# Nanobody replacements against a ribosomal subunit interface protein

The target is a ribosomal subunit interface protein from Verrucomicrobiota, and the sequence used may be just one domain of it.

Target sequence: MKNNLILSGLHFDLKDGHKTLISEKMEKIFKHEEKIIRARIELEHDSKSSSHKNEYVAKGHLELKGTTITISTASDNINKSIDDLVDKLDRGLRRRSRLRRVKRKQGSLNELPQAA

The binder is a nanobody (VHH), numbered sequentially along its chain rather than by an antibody scheme.

Starting nanobody: DVQLVESGGGSVQAGGSLRLSCAASGRTSSIAAVAWFRQAPGKEREFVVAIRGLINSPSYADSVKGRFTISVDNAKDTVYLQMNSLKPEDTAVYYCAARLMGRRSSGGYDYWGLGTQVTVSS

The two are predicted to dock like this:
């Protein structure tokens, strides 16, 4: 089995519901991007926030060949922060894939050589 | 495809221990979850425990929590179920099951072993 998704808590007790939610949502990401070297997701309870609106933080790091995608989300509910994080990670991967395709197409159009 | 072979079943007195093994072969890198189920005579098959392959995180049924422990040896593609403090009501055929990545999570398990008998006498 693969074992390259690392979950941790900072002042936050990871419960089975959180682990299930994150693992299932991340399956889509791992299926779409087979070259993920490692993914790290940290859940945090920031009890020193003067506002309860950013009390729960979800941080994600996707290590890819040649780049890293790093996203942090926060809200008043940890499940909401997780959902937002996974959505943004997925969008970041899709944008990276599209930009690679555009760059490859520009190179194949035989652009004029630089001044020689 | 994935193939699953259970072993380690047998007879034991109440209070005893057994360790079950589930050896996986084939497309084992595509496994998203492995679970143990059990079925006693005349009863429906019930969930015992599952472990999520991406993070090696187990989820136990309440009836076995604290007595059973699941573990994974990724080098051998084998999942173990350590069963302690066994009770007569744990008597059943124990099945190993696997779900692949990218399958619908609301679906059940795609691949099943043939099962191994566990008998706990009072």

The site on the target comprises the N-terminal loop (M1 to N4), the strand residues L5 and L7, and a helical surface running from K19 to K31. The nanobody initially meets it mainly through CDR2, with further contacts from CDR1, CDR3 and the framework.

All structures and binding outcomes here are computational estimates, and none has been measured. Each step modifies the running best and is compared with it.

## L54V + S57D + G102D

With L54V + S57D + G102D, computed binding goes down, and the starting design remains the running best. In that design, L54 of CDR2 rests against the target's L5, E27 and F30 and shares a backbone hydrogen bond with L5. The binder's S57 contacts target K19, while G102 in CDR3 grazes target E27 and K31.

The variant cannot be placed reliably. Valine may reach too little of the hydrophobic patch, or aspartate may be repelled by E27, but the effects cannot be separated.

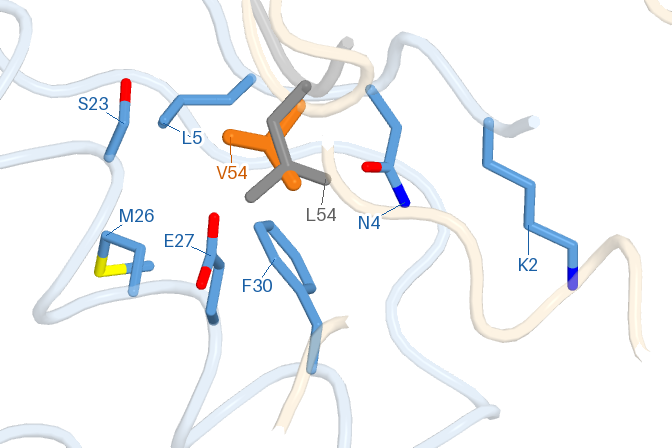
L54V near target L5, E27 and F30, with the old side chain gray, the new one orange and target residues blue. These views use one predicted model apiece and draw its polar contacts as dashes; the description keeps to bonds found in a majority of the models.

## G53D + S59V

The CDR2 pair G53D + S59V ranks worse and is dropped. The binder's G53 only skims target M1, K2 and N3, and S59 is at the edge of contact with target D16. No dependable binding geometry emerges for the variant. A charged group may be hard to accommodate at position 53, although S59V could also be responsible.

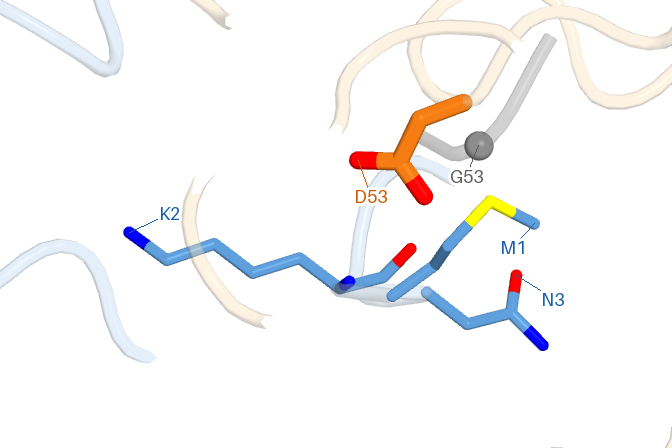
G53D laid onto the earlier design's pose, beside target M1, K2 and N3.

## S105E

S105E is predicted to weaken binding, so serine stays. This CDR3 residue lies against the target's E24. The variant's position on the target is uncertain, but repulsion between two neighbouring carboxylates is a reasonable explanation.

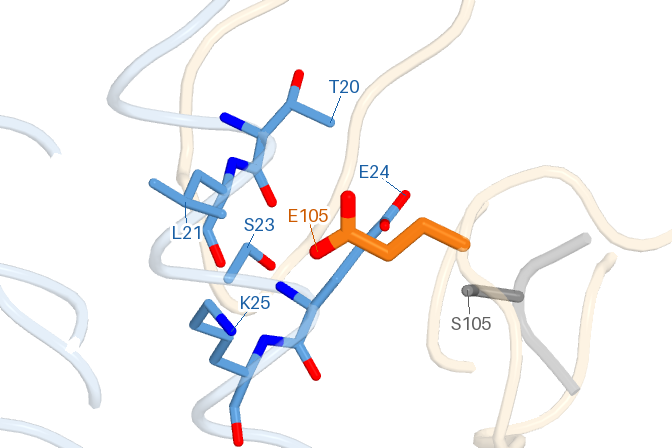
S105E laid onto the earlier design's pose, near target S23, E24 and K25.

## R52D

Predicted binding is reduced by R52D, which is not kept. R52 in CDR2 lies along the target's K19, T20 and S23 and hydrogen-bonds to T20. With aspartate, the complex is not predicted convincingly. A short, acidic side chain probably covers less of this helical surface and may sit poorly near target E24 and E27.

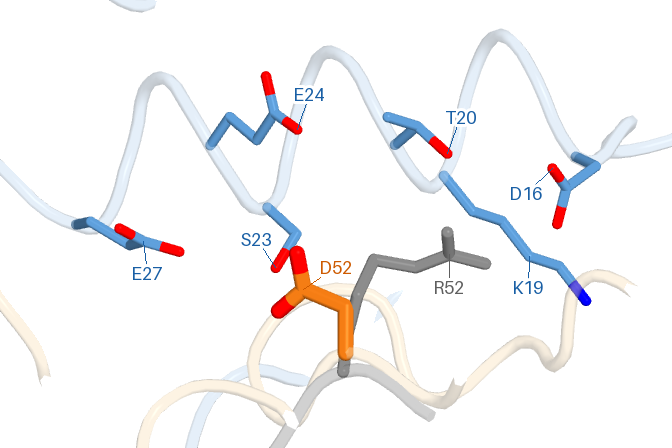
R52D laid onto the earlier design's pose, with target K19, T20 and S23.

## L100P

With L100P, computed binding goes up, and the variant becomes the running best. L100 in CDR3 has no consistent contact with the target, and proline only brushes target E27.

The gains appear elsewhere. The binder's M101 now packs against target F30, the backbone of G102 hydrogen-bonds to target E27, and framework N74 meets target M1. Proline restricts backbone rotation, so it may hold CDR3 in a shape that presents its neighbours better.

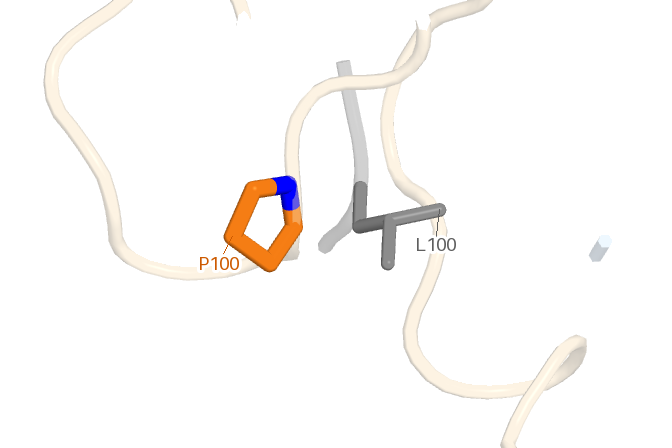
L100P, with no target residue close enough to be drawn.

## L54V + S105Y

L54V + S105Y ranks far worse and is discarded. In the running best, the binder's L54 forms backbone hydrogen bonds with target K2, N4 and L5 and nestles against K2, L5, E27 and F30. The binder's S105 hydrogen-bonds to target E24.

The variant has no trustworthy placement. Valine shortens a well-surrounded side chain, while tyrosine moves a hydroxyl far from where serine holds it, and either could account for the loss.

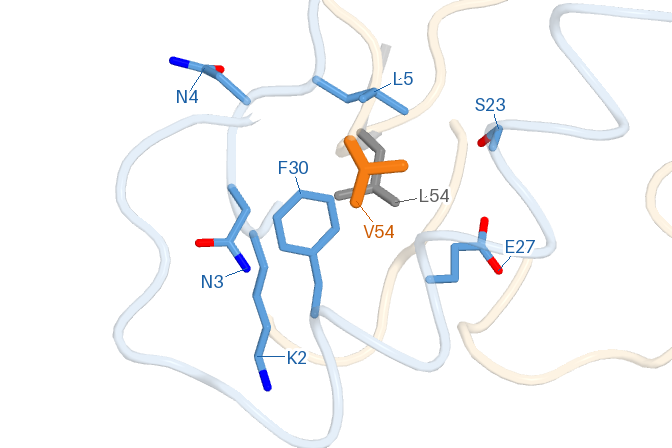
L54V among target K2, L5, E27 and F30.

## L54W + N56Q

The nanobody carrying L54W + N56Q is predicted to bind much more weakly, leaving the running best unchanged. The binder's N56 makes only marginal contact with target N3, whereas L54 is closely enclosed. The prediction does not settle on a complex. Tryptophan may be too large for leucine's space, though the longer glutamine is not tested separately.

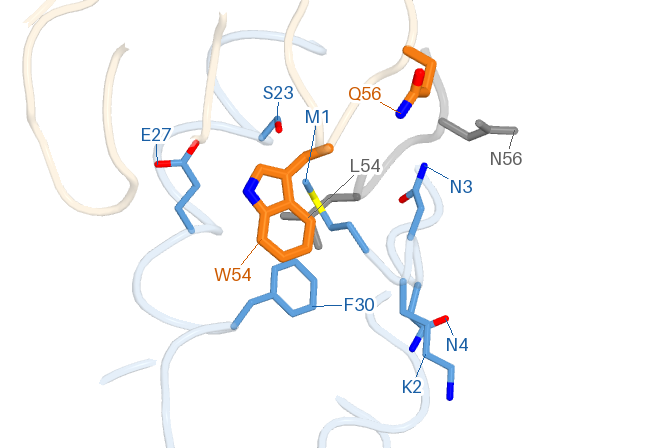
L54W and N56Q near target K2, N3, E27 and F30.

## I31W + R52S + I55Y

Computed binding drops sharply with I31W + R52S + I55Y, and none of the three is retained. At this stage, the binder's I31 in CDR1 only grazes target M1, and R52 only grazes target T20 and S23. I55 in CDR2 is more involved, spanning the target's L5, L7, K19 and S23.

The variant's orientation is unresolved. Tyrosine could crowd the space between strand and helix, but the other two replacements may matter as much.

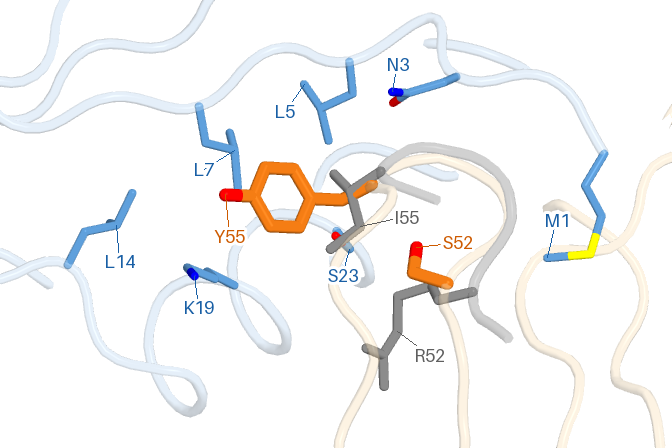
I55Y and R52S with target L5, L7, K19 and S23.

## N56W + S105N

N56W + S105N ranks worse and is set aside. Where the binder's N56 hardly reaches target N3, tryptophan lies across M1, K2 and N3 and hydrogen-bonds to the K2 backbone. However, asparagine at binder position 105 loses serine's hydrogen bond to target E24 and finds no lasting substitute. The binder's L54 also loses its backbone bond with target K2. These losses may outweigh the extra surface that tryptophan covers.

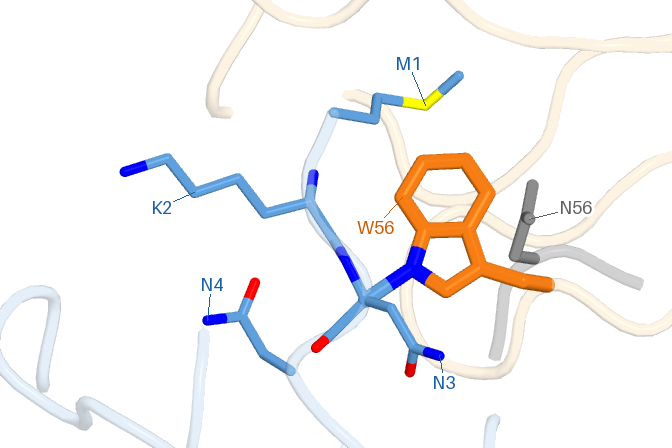
N56W beside target M1, K2, N3 and N4.

## L54T

On its own, L54T is predicted to weaken binding greatly, so leucine stays. No credible complex is obtained, and this time one replacement is responsible. Threonine is shorter, more polar and branched next to the backbone. It probably cannot reproduce leucine's fit against target L5 and F30, which may in turn support the backbone pairing with the target's N-terminal segment.

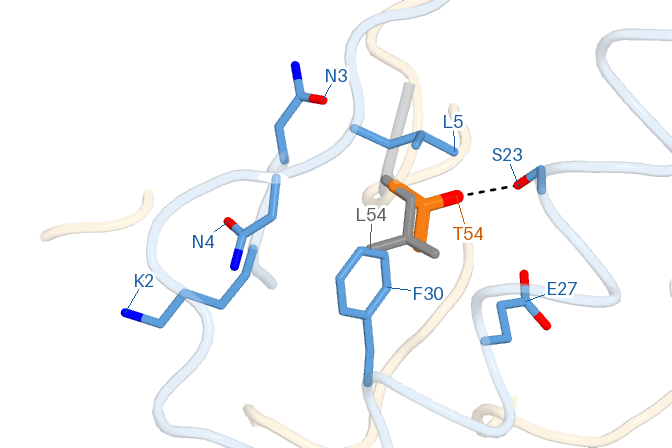
L54T near target N4, L5, E27 and F30.

## R52I

Predicted binding is greatly reduced by R52I, and the running best stands. The binder's R52 has only glancing contact with target T20 and S23, yet the isoleucine variant cannot be positioned with confidence. Such light contacts do not explain so large a loss. Branching close to the backbone might disturb the shape of CDR2.

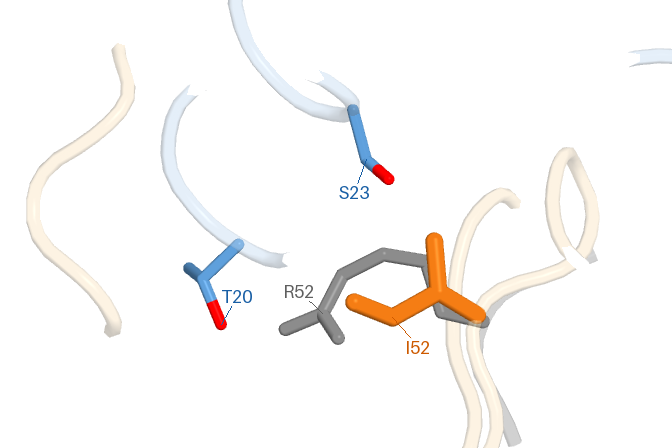
R52I beside target T20 and S23.

## S29D + R52L

S29D + R52L is predicted to bind more tightly and becomes the running best. Leucine at binder position 52 packs against target T20, which arginine only skimmed. In CDR1, D29 remains at the fringe of target K2, as serine was.

Leucine may suit the methyl group of T20, and aspartate may be attracted to the lysine, but neither can be credited alone. The contrast with R52I suggests that hydrophobicity is not enough at position 52.

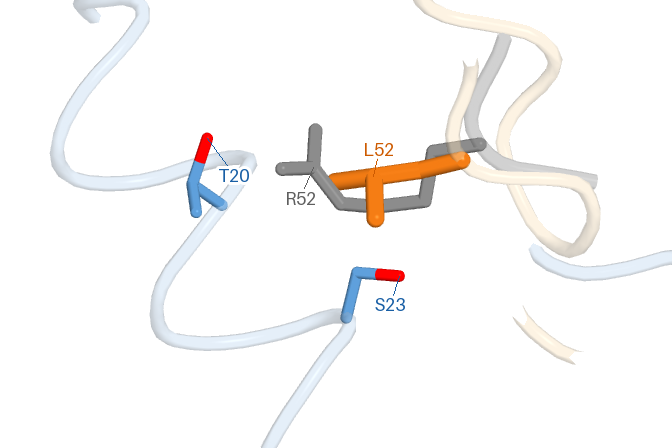
R52L beside target T20 and S23.

## A33S + G53V + M101L

Predicted binding is improved by A33S + G53V + M101L, and all three are carried forward. In CDR2, valine packs against target M1, where glycine made little contact. In CDR3, leucine keeps methionine's contacts with target F30 and K31 and exchanges K2 for E27. In CDR1, serine gives up alanine's faint contact with target M1.

The target's N-terminus also changes partners. The binder's D29 now rests on K2, and framework D77 hydrogen-bonds to the M1 backbone. Meanwhile, binder V34 and V72 lose M1, and L54 loses its backbone bond with K2. Better nonpolar packing at M1 and F30 is a plausible source of the gain, though no replacement is isolated.

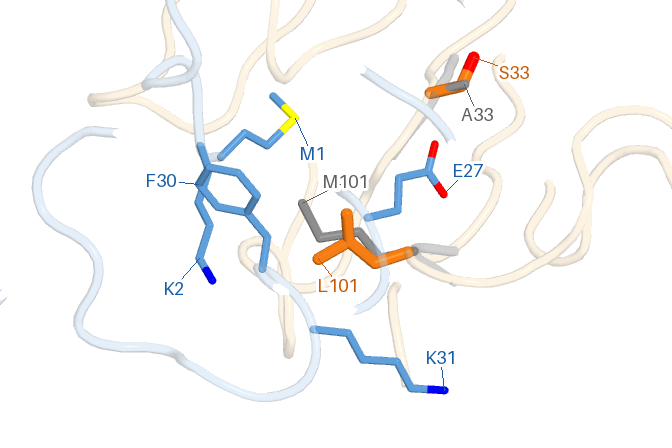
M101L and A33S with target M1, K2, E27, F30 and K31.

## V53W

V53W ranks far worse, so valine is retained. The binder's V53 sits against target M1, and tryptophan leaves the binding geometry undetermined. Its large ring system probably does not fit beside a terminus that is already in contact with CDR1 and the framework.

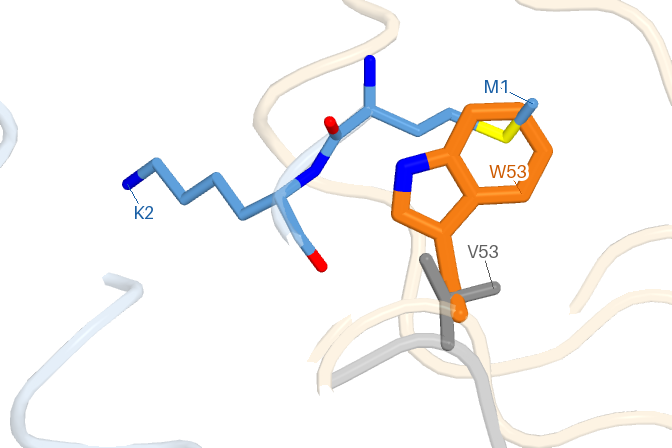
V53W laid onto the earlier design's pose, next to target M1 and K2.

## D29N + A32Y

With the CDR1 pair D29N + A32Y, computed binding goes down steeply, and the variant is dropped. Asparagine keeps the contact with target K2 and adds a hydrogen bond to the M1 backbone. Tyrosine keeps alanine's contact with target E27 and also packs against and hydrogen-bonds to target S23.

Elsewhere, binder L54 loses target K2, L101 loses target K31, and S105 loses its hydrogen bond to target E24. Tyrosine may wedge the partners apart, and removing the negative charge near K2 may add to the cost.

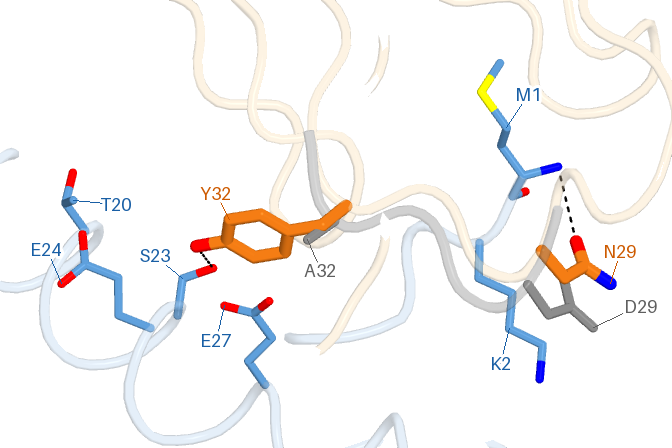
A32Y and D29N with target M1, K2, S23 and E27.

## P100A + G102A

P100A + G102A is predicted to weaken binding substantially and is not adopted. The binder's P100 scarcely contacts target E27, while G102 hydrogen-bonds to it through the backbone. The variant yields no reliable arrangement. Alanine has neither proline's rigidity nor glycine's range of backbone angles, so either replacement could reshape CDR3.

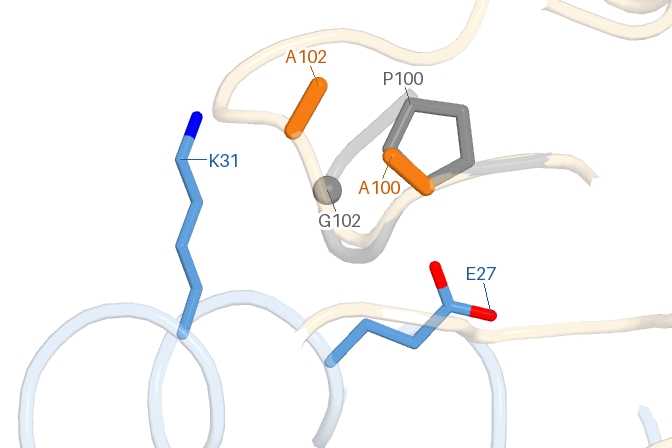
G102A and P100A laid onto the earlier design's pose, near target E27 and K31.

## L54N + I55Y + L101M

L54N + I55Y + L101M ranks far worse, and the running best is kept. All three binder positions supply nonpolar packing: L54 against target K2, L5 and F30, I55 against L5, L7, K19 and S23, and L101 against E27, F30 and K31.

Where the variant would sit is unclear. Methionine occupied position 101 in earlier running bests, so the polar asparagine and bulky tyrosine are the likelier causes.

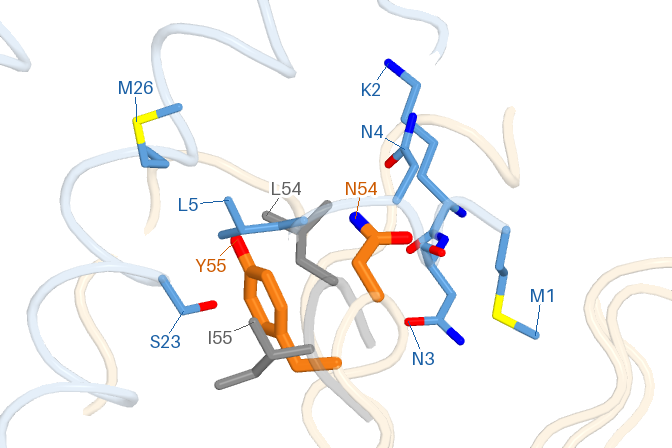
I55Y and L54N laid onto the earlier design's pose, near target K2, N4, L5 and S23.

## D29S + A32S + V53F

D29S + A32S + V53F is predicted to bind far more weakly and is discarded. Serine at binder position 29 leaves target K2 and only brushes M1, and serine at position 32 loosens the contact with target E27. Phenylalanine still packs against target M1, but binder I31 loses that residue and D77 loses its hydrogen bond to it. As suspected for V53W, an aromatic ring may displace the terminus, although both serines could contribute.

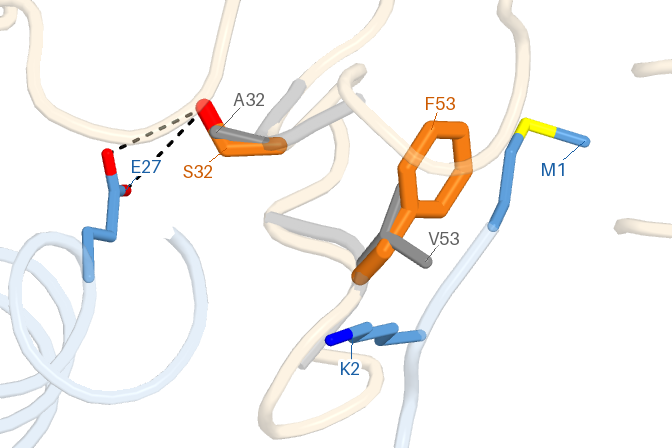
V53F and A32S with target M1, K2 and E27.

## The resulting design

The overall best carries S29D + A33S + R52L + G53V + L100P + M101L. It ranks far better than the starting nanobody, and its predicted interface is moderately confident.

Final nanobody: DVQLVESGGGSVQAGGSLRLSCAASGRTDSIASVAWFRQAPGKEREFVVAILVLINSPSYADSVKGRFTISVDNAKDTVYLQMNSLKPEDTAVYYCAARPLGRRSSGGYDYWGLGTQVTVSS

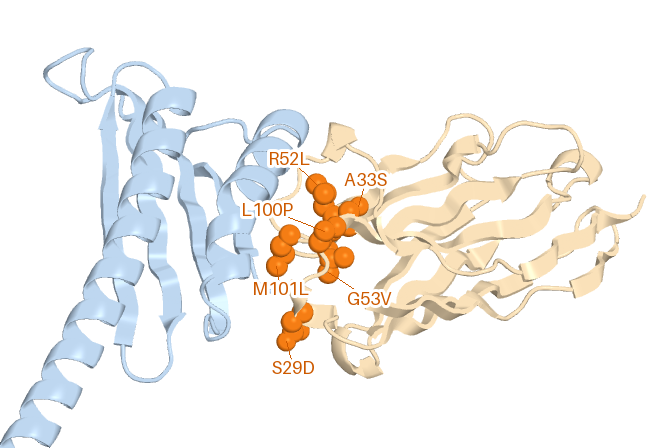
The whole final complex, with the target pale blue, the binder pale orange and side chains that differ from the start as orange spheres.

## What this target wants from a binder

The predictions favor a core of medium-sized aliphatic side chains. Binder L54 covers target L5 and F30 while pairing its backbone with N4 and L5, I55 bridges the strand and helix, and L101 meets F30 from CDR3. Every variant that replaces L54 ranks worse, though only threonine is tested alone. Leucine at binder position 52, against target T20, belongs to a favored combination, whereas isoleucine and aspartate each reduce predicted binding.

Around the target's N-terminus, the predictions favor compact residues. Binder I31, V53 and framework N74 and D77 surround M1, and D29 lies against K2. Along the acidic part of the helix, the favored design uses a salt bridge from binder R99 and a backbone hydrogen bond from G102, both to E27, plus a hydrogen bond from S105 to E24. Proline at position 100 appears to help by shaping this loop.

The predictions disfavor glutamate facing target E24 and tryptophan at binder position 53. Large aromatics introduced at binder positions 31, 32 and 54 to 56, or at 105, also appear only in lower-ranked designs, though always alongside other replacements. New contacts deserve caution when they come at the expense of established ones.